# Substitutions in an antibody Fv modelled against a heavy-metal-associated domain

The target is a heavy-metal-associated domain-containing protein from Cyanophyceae, and the sequence used may represent a single domain.

Target sequence: MMNILQITVDGMSCRGCASKVEAIALDISGVIDCVVNFDKKHAVVRYNAETTTVERIQQTLQTAGYGVQLMVDA

Starting Fv: VH: EVQLQQSGVELVRAGSSVKMSCKASGYTFTNYDMNWVKQRPGQGLEWIGYNDLILDETTYNEKFKGKTTLTVDKSSNTAYMQLRSLTSEDSAVYFCARERRLGDEYLLDYWGQGTTLTVSS VL: DIQMTQIPSSLSASLGDRVSISCRASQDISSYVNWYQQKPDGTIKLLIYFASKLQSGVPSRFSGSGSGTDYSLTISNLEQEDIATYFCQQHRGTPLTFGGGTKLEIK

Modelled complex:
């Protein structure tokens, strides 16, 4: 089952840092895709819910030094 | 082949608005950011802003926030820039440029031919 | 905002010459710099990205170098078609900013 996680990511100091966040997320088993916009601090992560969890993704990014907040969406 | 075809020359009066277009072909439009750049005669290049077509977000150079509106029509592969409250300072050539991303590298790899705007009083 | 200072603003050289154009950033940009060529008809194309990588289809007589705040574009063996204005541009952050340009003329 493929799910979509939308988050706000803090701690990116330059446009190149967006690719670092994407790479970290893609290294998590079960993450299929990650796209980050530096200027809006917006990340969208597509993942297999049978393999990983929102908590795992969030914790991995936080351990790497990024602030992560789940986006509240309608 | 990648092409960005911009709309034609605009001659407009001060105080009015104009909307110019940039039609993309030869690639998947929604996979790349679309940037806009201003060049006044004999001067350098100024970045206006871009549409992030993957995340549907728009980022503006603060200098242009009240002046410009950047939109896209995904069904026609066309980006638009509207300029409002025109003055002689807006007389320039305006380029659209596709931004390609290679990991942490960002490059404006294809440019439109430019649209010349002349604002008369 | 990151300012890009480009020198010279213009230069005149002969066919076959080697020229260099300098671009200095107001802060470290970690090689996040591109170089563009604008032909006399106004058309713009990418030459060099990430300070030193040559864009596909660009002649190898164009090269880029530098690090930190100081970058250069070198054109060896100048040809008539190289008559153009050249711009550096940083993409470390927004707003994206360009150097003031270097207008190259060939005698």
């Amino acid at each position: 089952m493929m799910n979509i996680l939308q988050i706000t990511v803090d701690g990116m100091s330059c446009r190149g840092c967006a690719s670092k966040v994407e790479a970290i997320a893609l290294d998590i088993s079960g993450v299929i895709d990650c796209v980050v916009n530096f200027d809006k601090k917006h990340a969208v992560v597509r993942y297999n819910a049978e393999t990983t969890t929102v908590e795992r993704i969030q914790q991995t990014l936080q351990t790497a030094g990024y602030g992560v907040q789940l986006m509240v969406d309608a | 082949e990648v092409q960005l075809q911009q709309s034609g020359v605009e001659l407009v009066r001060a105080g009015s608005s104009v909307k110019m277009s940039c039609k993309a072909s030869g690639y998947t439009f929604t996979n790349y950011d679309m940037n806009w750049v201003k060049q006044r005669p004999g001067q350098g290049l100024e970045w206006i802003g871009y549409n992030d077509l993957i995340l549907d977000e728009t980022t503006y150079n603060e200098k242009f926030k009240g002046k410009t509106t950047l939109t896209v029509d995904k069904s026609s592969n066309t980006a638009y820039m509207q300029l409002r409250s025109l003055t002689s300072e807006d007389s320039a050539v305006y380029f659209c440029a596709r931004e390609r991303r290679l990991g942490d590298e960002y490059l404006l790899d294809y440019w439109g031919q430019g649209t010349t705007l002349t604002v008369s009083s | 905002d990151i300012q890009m200072t480009q020198i010279p603003s213009s230069l005149s050289a002969s066919l076959g010459d080697r020229v260099s154009i300098s671009c200095r950033a107001s802060q470290d940009i970690s090689s996040y710099v591109n170089w563009y060529q604008q032909k006399p008809d106004g058309t713009i194309k990418l030459l060099i990205y990430f300070a030193s990588k040559l864009q596909s289809g660009v002649p190898s007589r164009f090269s880029g170098s530098g690090s930190g705040t100081d970058y250069s574009l070198t054109i060896s063996n100048l040809e008539q078609e190289d008559i153009a204005t050249y711009f550096c541009q940083q993409h470390r952050g927004t707003p994206l900013t360009f150097g003031g340009g270097t207008k190259l003329e060939i005698k």

The site spans a loop (Ser13, Cys14), helical residues (Arg15, Gly16, Ala18, Ser19, Glu22, Phe38, Asp39, Lys40) and strand residues (Val35, Val36, Asn37, His42, Val44). Antibody residues are labelled heavy or light and numbered sequentially along each chain; unlabelled residues belong to the target.

All structures and binding effects are model predictions, and experiments might show otherwise. Each variant is made from and compared with the incumbent, the best design so far.

## 1. Light position 94

Owing to the substitution of light threonine 94 to glutamine, the complex is predicted to weaken greatly. In CDR-L3, the threonine lies against Arg15 and Asp39 and hydrogen-bonds to the latter. Glutamine is also polar, but may be too long to fit here. The variant has no reliable pose, and the starting design is kept.

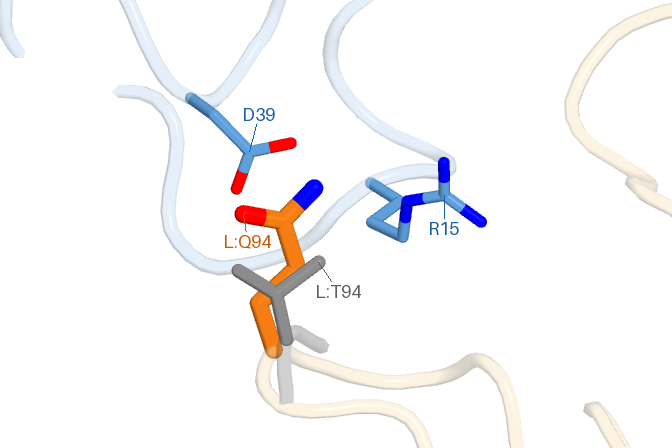
Light threonine 94 to glutamine, overlaid on the incumbent's pose beside Arg15 and Asp39, with the old side chain gray, the new orange and target residues blue. In every panel, a dashed line is a polar contact in that particular model; the text follows the consensus of the predictions, so the two can differ.

## 2. Heavy position 52 and light position 93

Combining heavy aspartate 52 to serine with light glycine 93 to alanine is predicted to reduce affinity. The CDR-H2 aspartate hydrogen-bonds to Asn37, which the shorter serine may not reach, while the glycine only grazes Arg15. No dependable pose emerges to separate the effects, and neither substitution is retained.

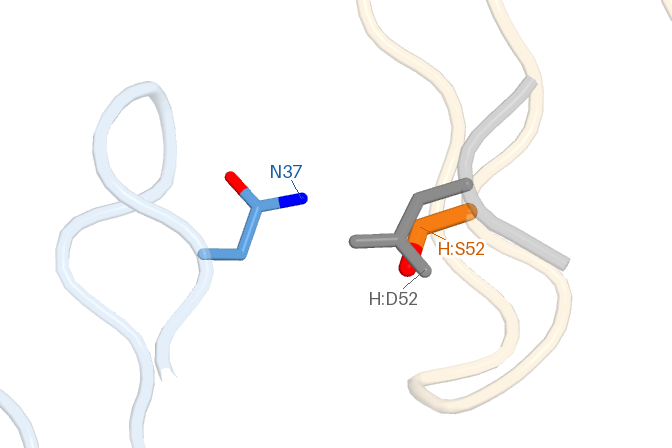
Heavy aspartate 52 to serine, shown with Asn37.

## 3. Heavy position 99 and light position 91

The sequence containing heavy glutamate 99 to glutamine and light histidine 91 to glutamate is expected to bind more loosely. The CDR-H3 glutamate forms a salt bridge with Arg15, which neutral glutamine cannot reproduce. The new light-chain acid, at a position that merely brushes Arg15, apparently does not compensate. The pose is uncertain, and the incumbent stands.

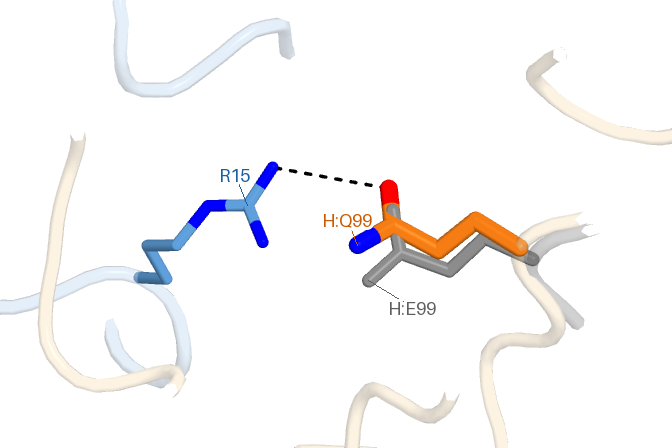
Heavy glutamate 99 to glutamine, shown with Arg15.

## 4. Heavy position 55 and light position 96

It would seem that heavy leucine 55 to asparagine, with light leucine 96 to glutamine, leaves predicted affinity much lower. The heavy leucine covers Val35, Asn37 and Val44, and the light leucine rests against Arg15. Polar amides probably replace this nonpolar packing poorly, although no reliable pose is available to confirm it. Both leucines stay.

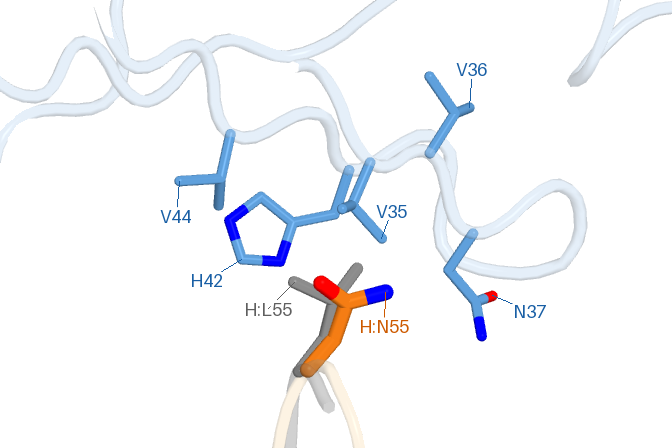
Heavy leucine 55 to asparagine, overlaid on the incumbent's pose near Val35, Asn37 and Val44.

## 5. Heavy position 55 and light position 96

With heavy leucine 55 to glutamine and light leucine 96 to tryptophan, the modelled Fv associates far less readily than the incumbent. Glutamine again offers a polar group to the target's valines, and tryptophan may crowd Arg15. The variant cannot be placed with confidence, so either could be responsible, and it is set aside.

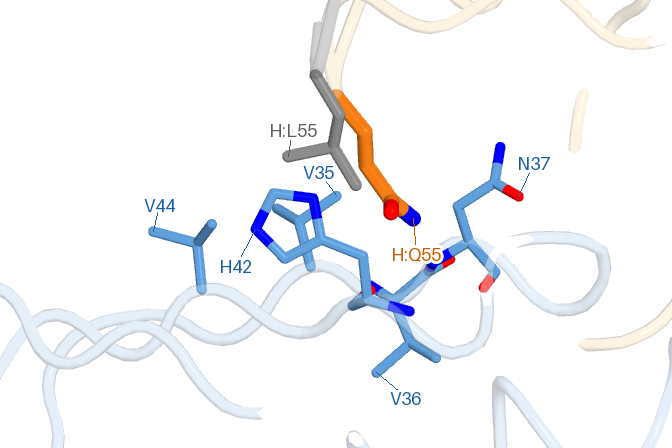
Heavy leucine 55 to glutamine, overlaid on the incumbent's pose near Val35, Asn37 and Val44.

## 6. Heavy position 57 and light position 92

Owing to heavy glutamate 57 to leucine together with light arginine 92 to lysine, the predicted complex strengthens. The CDR-H2 glutamate lies against Lys40 and His42 and hydrogen-bonds to the histidine. Leucine gives up that bond but extends the packing to Asn37, and may be cheaper to bury than a charge. The light lysine preserves the arginine's contact with Cys14 and its backbone-to-backbone hydrogen bond with Arg15. Neither substitution is tested alone, and both enter the new incumbent.

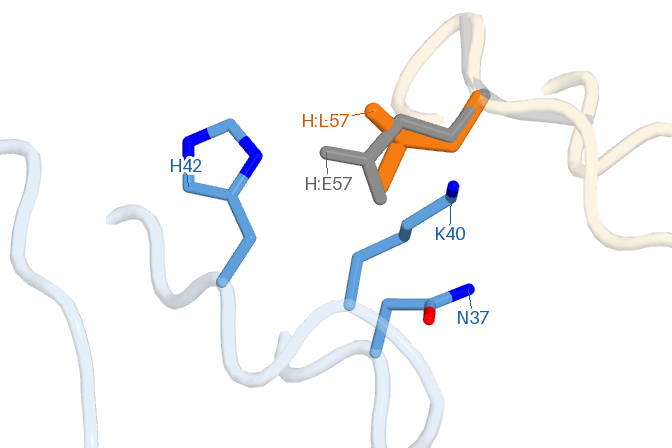
Heavy glutamate 57 to leucine, shown with Asn37, Lys40 and His42.

## 7. Light position 93

Light glycine 93 to glutamate is predicted to be roughly affinity-neutral. Like glycine, the glutamate only skims Arg15, and it forms no salt bridge despite the opposite charges. Light Tyr32 gains contact with Cys14, to no evident benefit. The incumbent is unchanged.

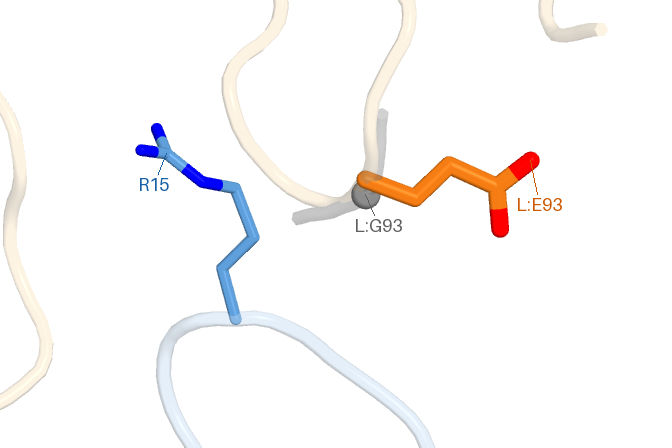
Light glycine 93 to glutamate, shown with Arg15.

## 8. Light position 93

The sequence containing light glycine 93 to leucine is predicted to bind more tightly. Where glycine contributes almost no contact, leucine settles against Cys14 and Phe38. These sulfur-containing and aromatic side chains make good nonpolar partners, plausibly explaining why leucine helps where glutamate does not. This variant becomes the incumbent.

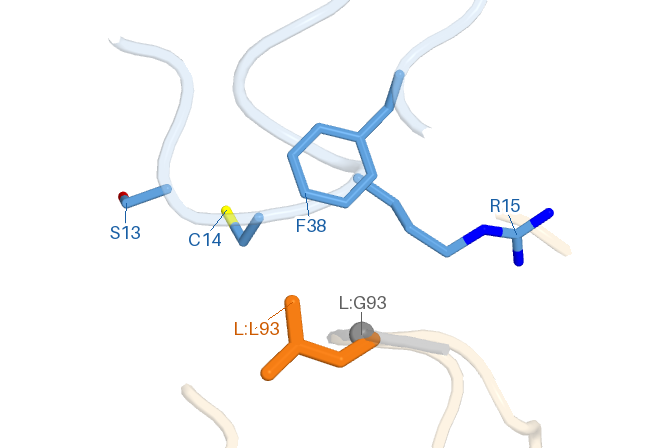
Light glycine 93 to leucine, shown with Ser13, Cys14, Arg15 and Phe38.

## 9. Heavy position 52 and light position 94

Heavy aspartate 52 to lysine, paired with light threonine 94 to serine, appears to leave computed affinity much lower. Lysine touches Asn37 but loses the hydrogen bond. Serine keeps the bond to Asp39 but, lacking threonine's methyl group, no longer packs against Arg15 or Asp39.

Elsewhere, heavy Ile54 leaves Val35, heavy Leu55 leaves Asn37, and heavy Arg101 loses its hydrogen bond to the Val36 backbone. A new bond from the light His91 backbone to Arg15 seems insufficient to offset this loosening along the strand. The variant is discarded.

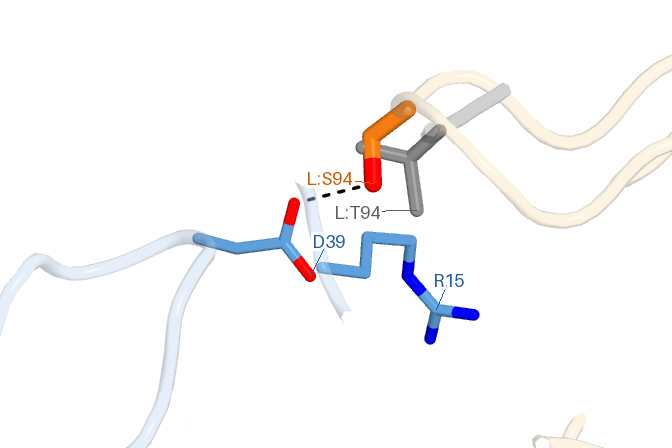
Light threonine 94 to serine, shown with Arg15 and Asp39.

## 10. Heavy positions 57 and 101

With heavy leucine 57 to isoleucine and heavy arginine 101 to aspartate, the Fv is expected to associate far less readily. The CDR-H3 arginine pairs with Glu22 and hydrogen-bonds to the Val36 backbone, so charge reversal probably turns attraction into repulsion. Isoleucine might also fit differently against Asn37, Lys40 and His42. No credible pose results, and the incumbent remains.

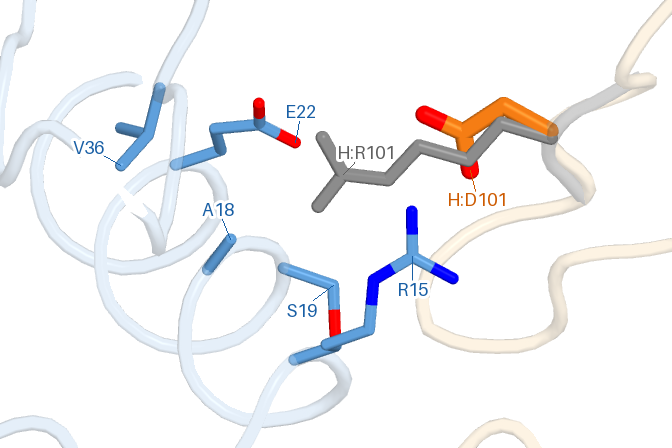
Heavy arginine 101 to aspartate, overlaid on the incumbent's pose near Glu22 and Val36.

## 11. Heavy position 55 and light position 93

Owing to heavy leucine 55 to phenylalanine and light leucine 93 to methionine, the modelled complex weakens sharply. Phenylalanine keeps the leucine's partners and adds Val36, His42 and Ala43. Methionine, however, trades packing against Cys14 and Phe38 for glancing contacts with them, Ser13 and Arg15. That looser fit may contribute to the decline, and neither substitution is adopted.

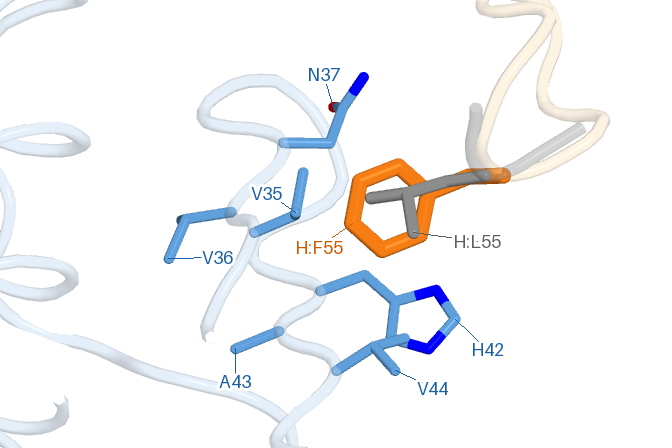
Heavy leucine 55 to phenylalanine, shown with Val35, Val36, Asn37, His42, Ala43 and Val44.

## 12. Heavy position 106

Heavy tyrosine 106 to histidine is an affinity-reducing change in the prediction. Both CDR-H3 rings lie against Arg15, but tyrosine hydrogen-bonds to its backbone, whereas histidine bonds to the side chain. Light Leu93 also loses contact with Cys14, while light Tyr32 gains it. The shorter ring may seat this end of the site less well, and tyrosine is retained.

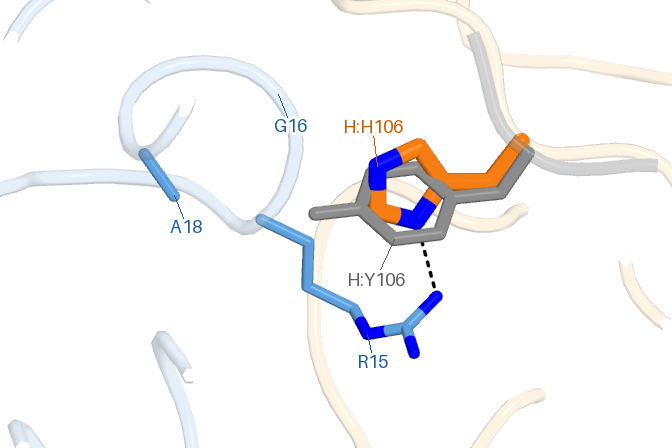
Heavy tyrosine 106 to histidine, shown with Arg15, Gly16 and Ala18.

## 13. Heavy positions 50 and 52

The sequence containing heavy tyrosine 50 to leucine and heavy aspartate 52 to lysine is predicted to bind much more loosely. The CDR-H2 tyrosine hydrogen-bonds to Asn37 and Asp39, which a leucine side chain cannot do, and lysine displaces the aspartate that also holds Asn37. Loss of this polar network is a likely cause, though the pose is unresolved. The incumbent stands.

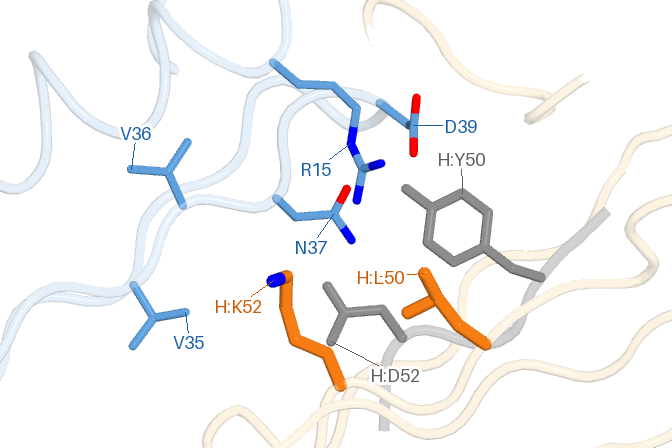
Heavy tyrosine 50 to leucine and heavy aspartate 52 to lysine, shown with Arg15, Val35, Val36, Asn37 and Asp39.

## 14. Heavy positions 55 and 104

It would seem that heavy leucine 55 to phenylalanine, with heavy aspartate 104 to proline, leaves predicted affinity lower. Phenylalanine again spreads across the strands, and the CDR-H3 proline adds Ser19 to the aspartate's contact with Gly16. These broader contacts do not explain the decline; ring bulk or a constrained loop might. The variant is not carried forward.

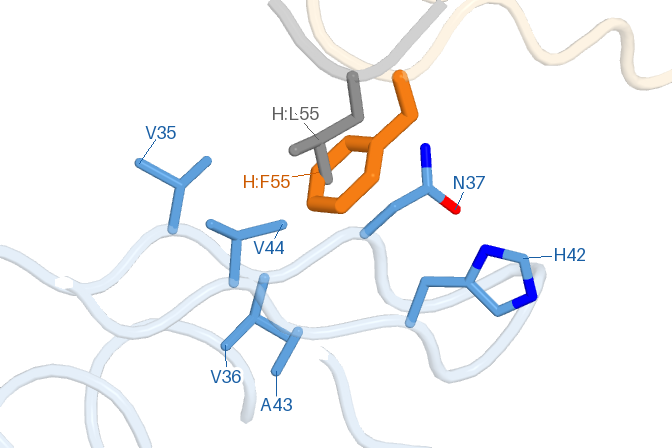
Heavy leucine 55 to phenylalanine, shown with Val35, Val36, Asn37, His42, Ala43 and Val44.

## 15. Heavy position 58 and light position 93

With heavy threonine 58 to serine and light leucine 93 to isoleucine, the modelled Fv associates less readily than the incumbent. Serine maintains the CDR-H2 backbone hydrogen bond to Lys40, and isoleucine still meets Cys14 and Phe38. The unchanged contacts leave the result unexplained, and neither substitution is kept.

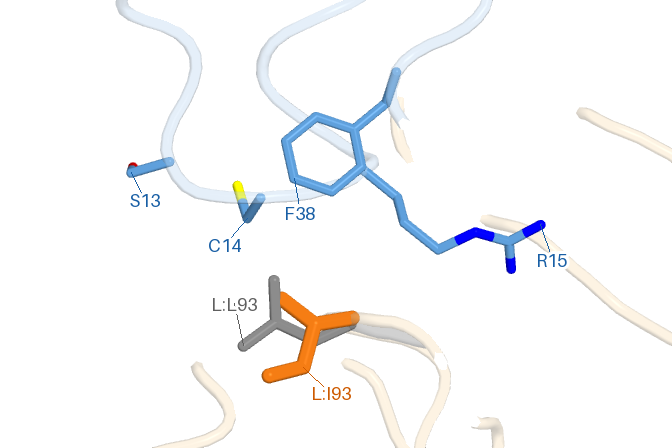
Light leucine 93 to isoleucine, shown with Ser13, Cys14, Arg15 and Phe38.

## Final design and preferences of the target

The best design is variant 8, carrying heavy glutamate 57 to leucine, light arginine 92 to lysine and light glycine 93 to leucine. It is predicted to bind far better than the starting Fv, with moderate confidence in the modelled interface.

Final Fv: VH: EVQLQQSGVELVRAGSSVKMSCKASGYTFTNYDMNWVKQRPGQGLEWIGYNDLILDLTTYNEKFKGKTTLTVDKSSNTAYMQLRSLTSEDSAVYFCARERRLGDEYLLDYWGQGTTLTVSS VL: DIQMTQIPSSLSASLGDRVSISCRASQDISSYVNWYQQKPDGTIKLLIYFASKLQSGVPSRFSGSGSGTDYSLTISNLEQEDIATYFCQQHKLTPLTFGGGTKLEIK

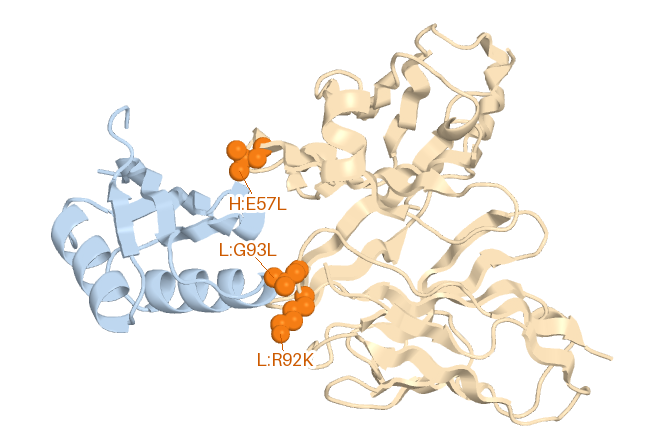
The final complex, with the target pale blue, the Fv pale orange and side chains that differ from the start as orange spheres.

The predictions favor leucine at light 93, against Cys14 and Phe38, and at heavy 55 and 57, across the strands and Lys40. The gain at heavy 57 is inseparable from light Lys92.

They also favor keeping the charged and polar anchors, though most are tested only in pairs. Arg15 takes an acid at heavy 99, tyrosine at heavy 106 and leucine at light 96, while Glu22 takes arginine at heavy 101. Asn37 and Asp39 are served by hydrogen bonds from heavy Tyr50, heavy Asp52 and the compact light Thr94.

The predictions argue against removing or reversing these charges, lengthening light 94, or placing polar or aromatic side chains at heavy 55. Even close relatives of leucine at light 93 appear only in variants predicted to bind less well, so this target seems to reward precise fit more than broader contact.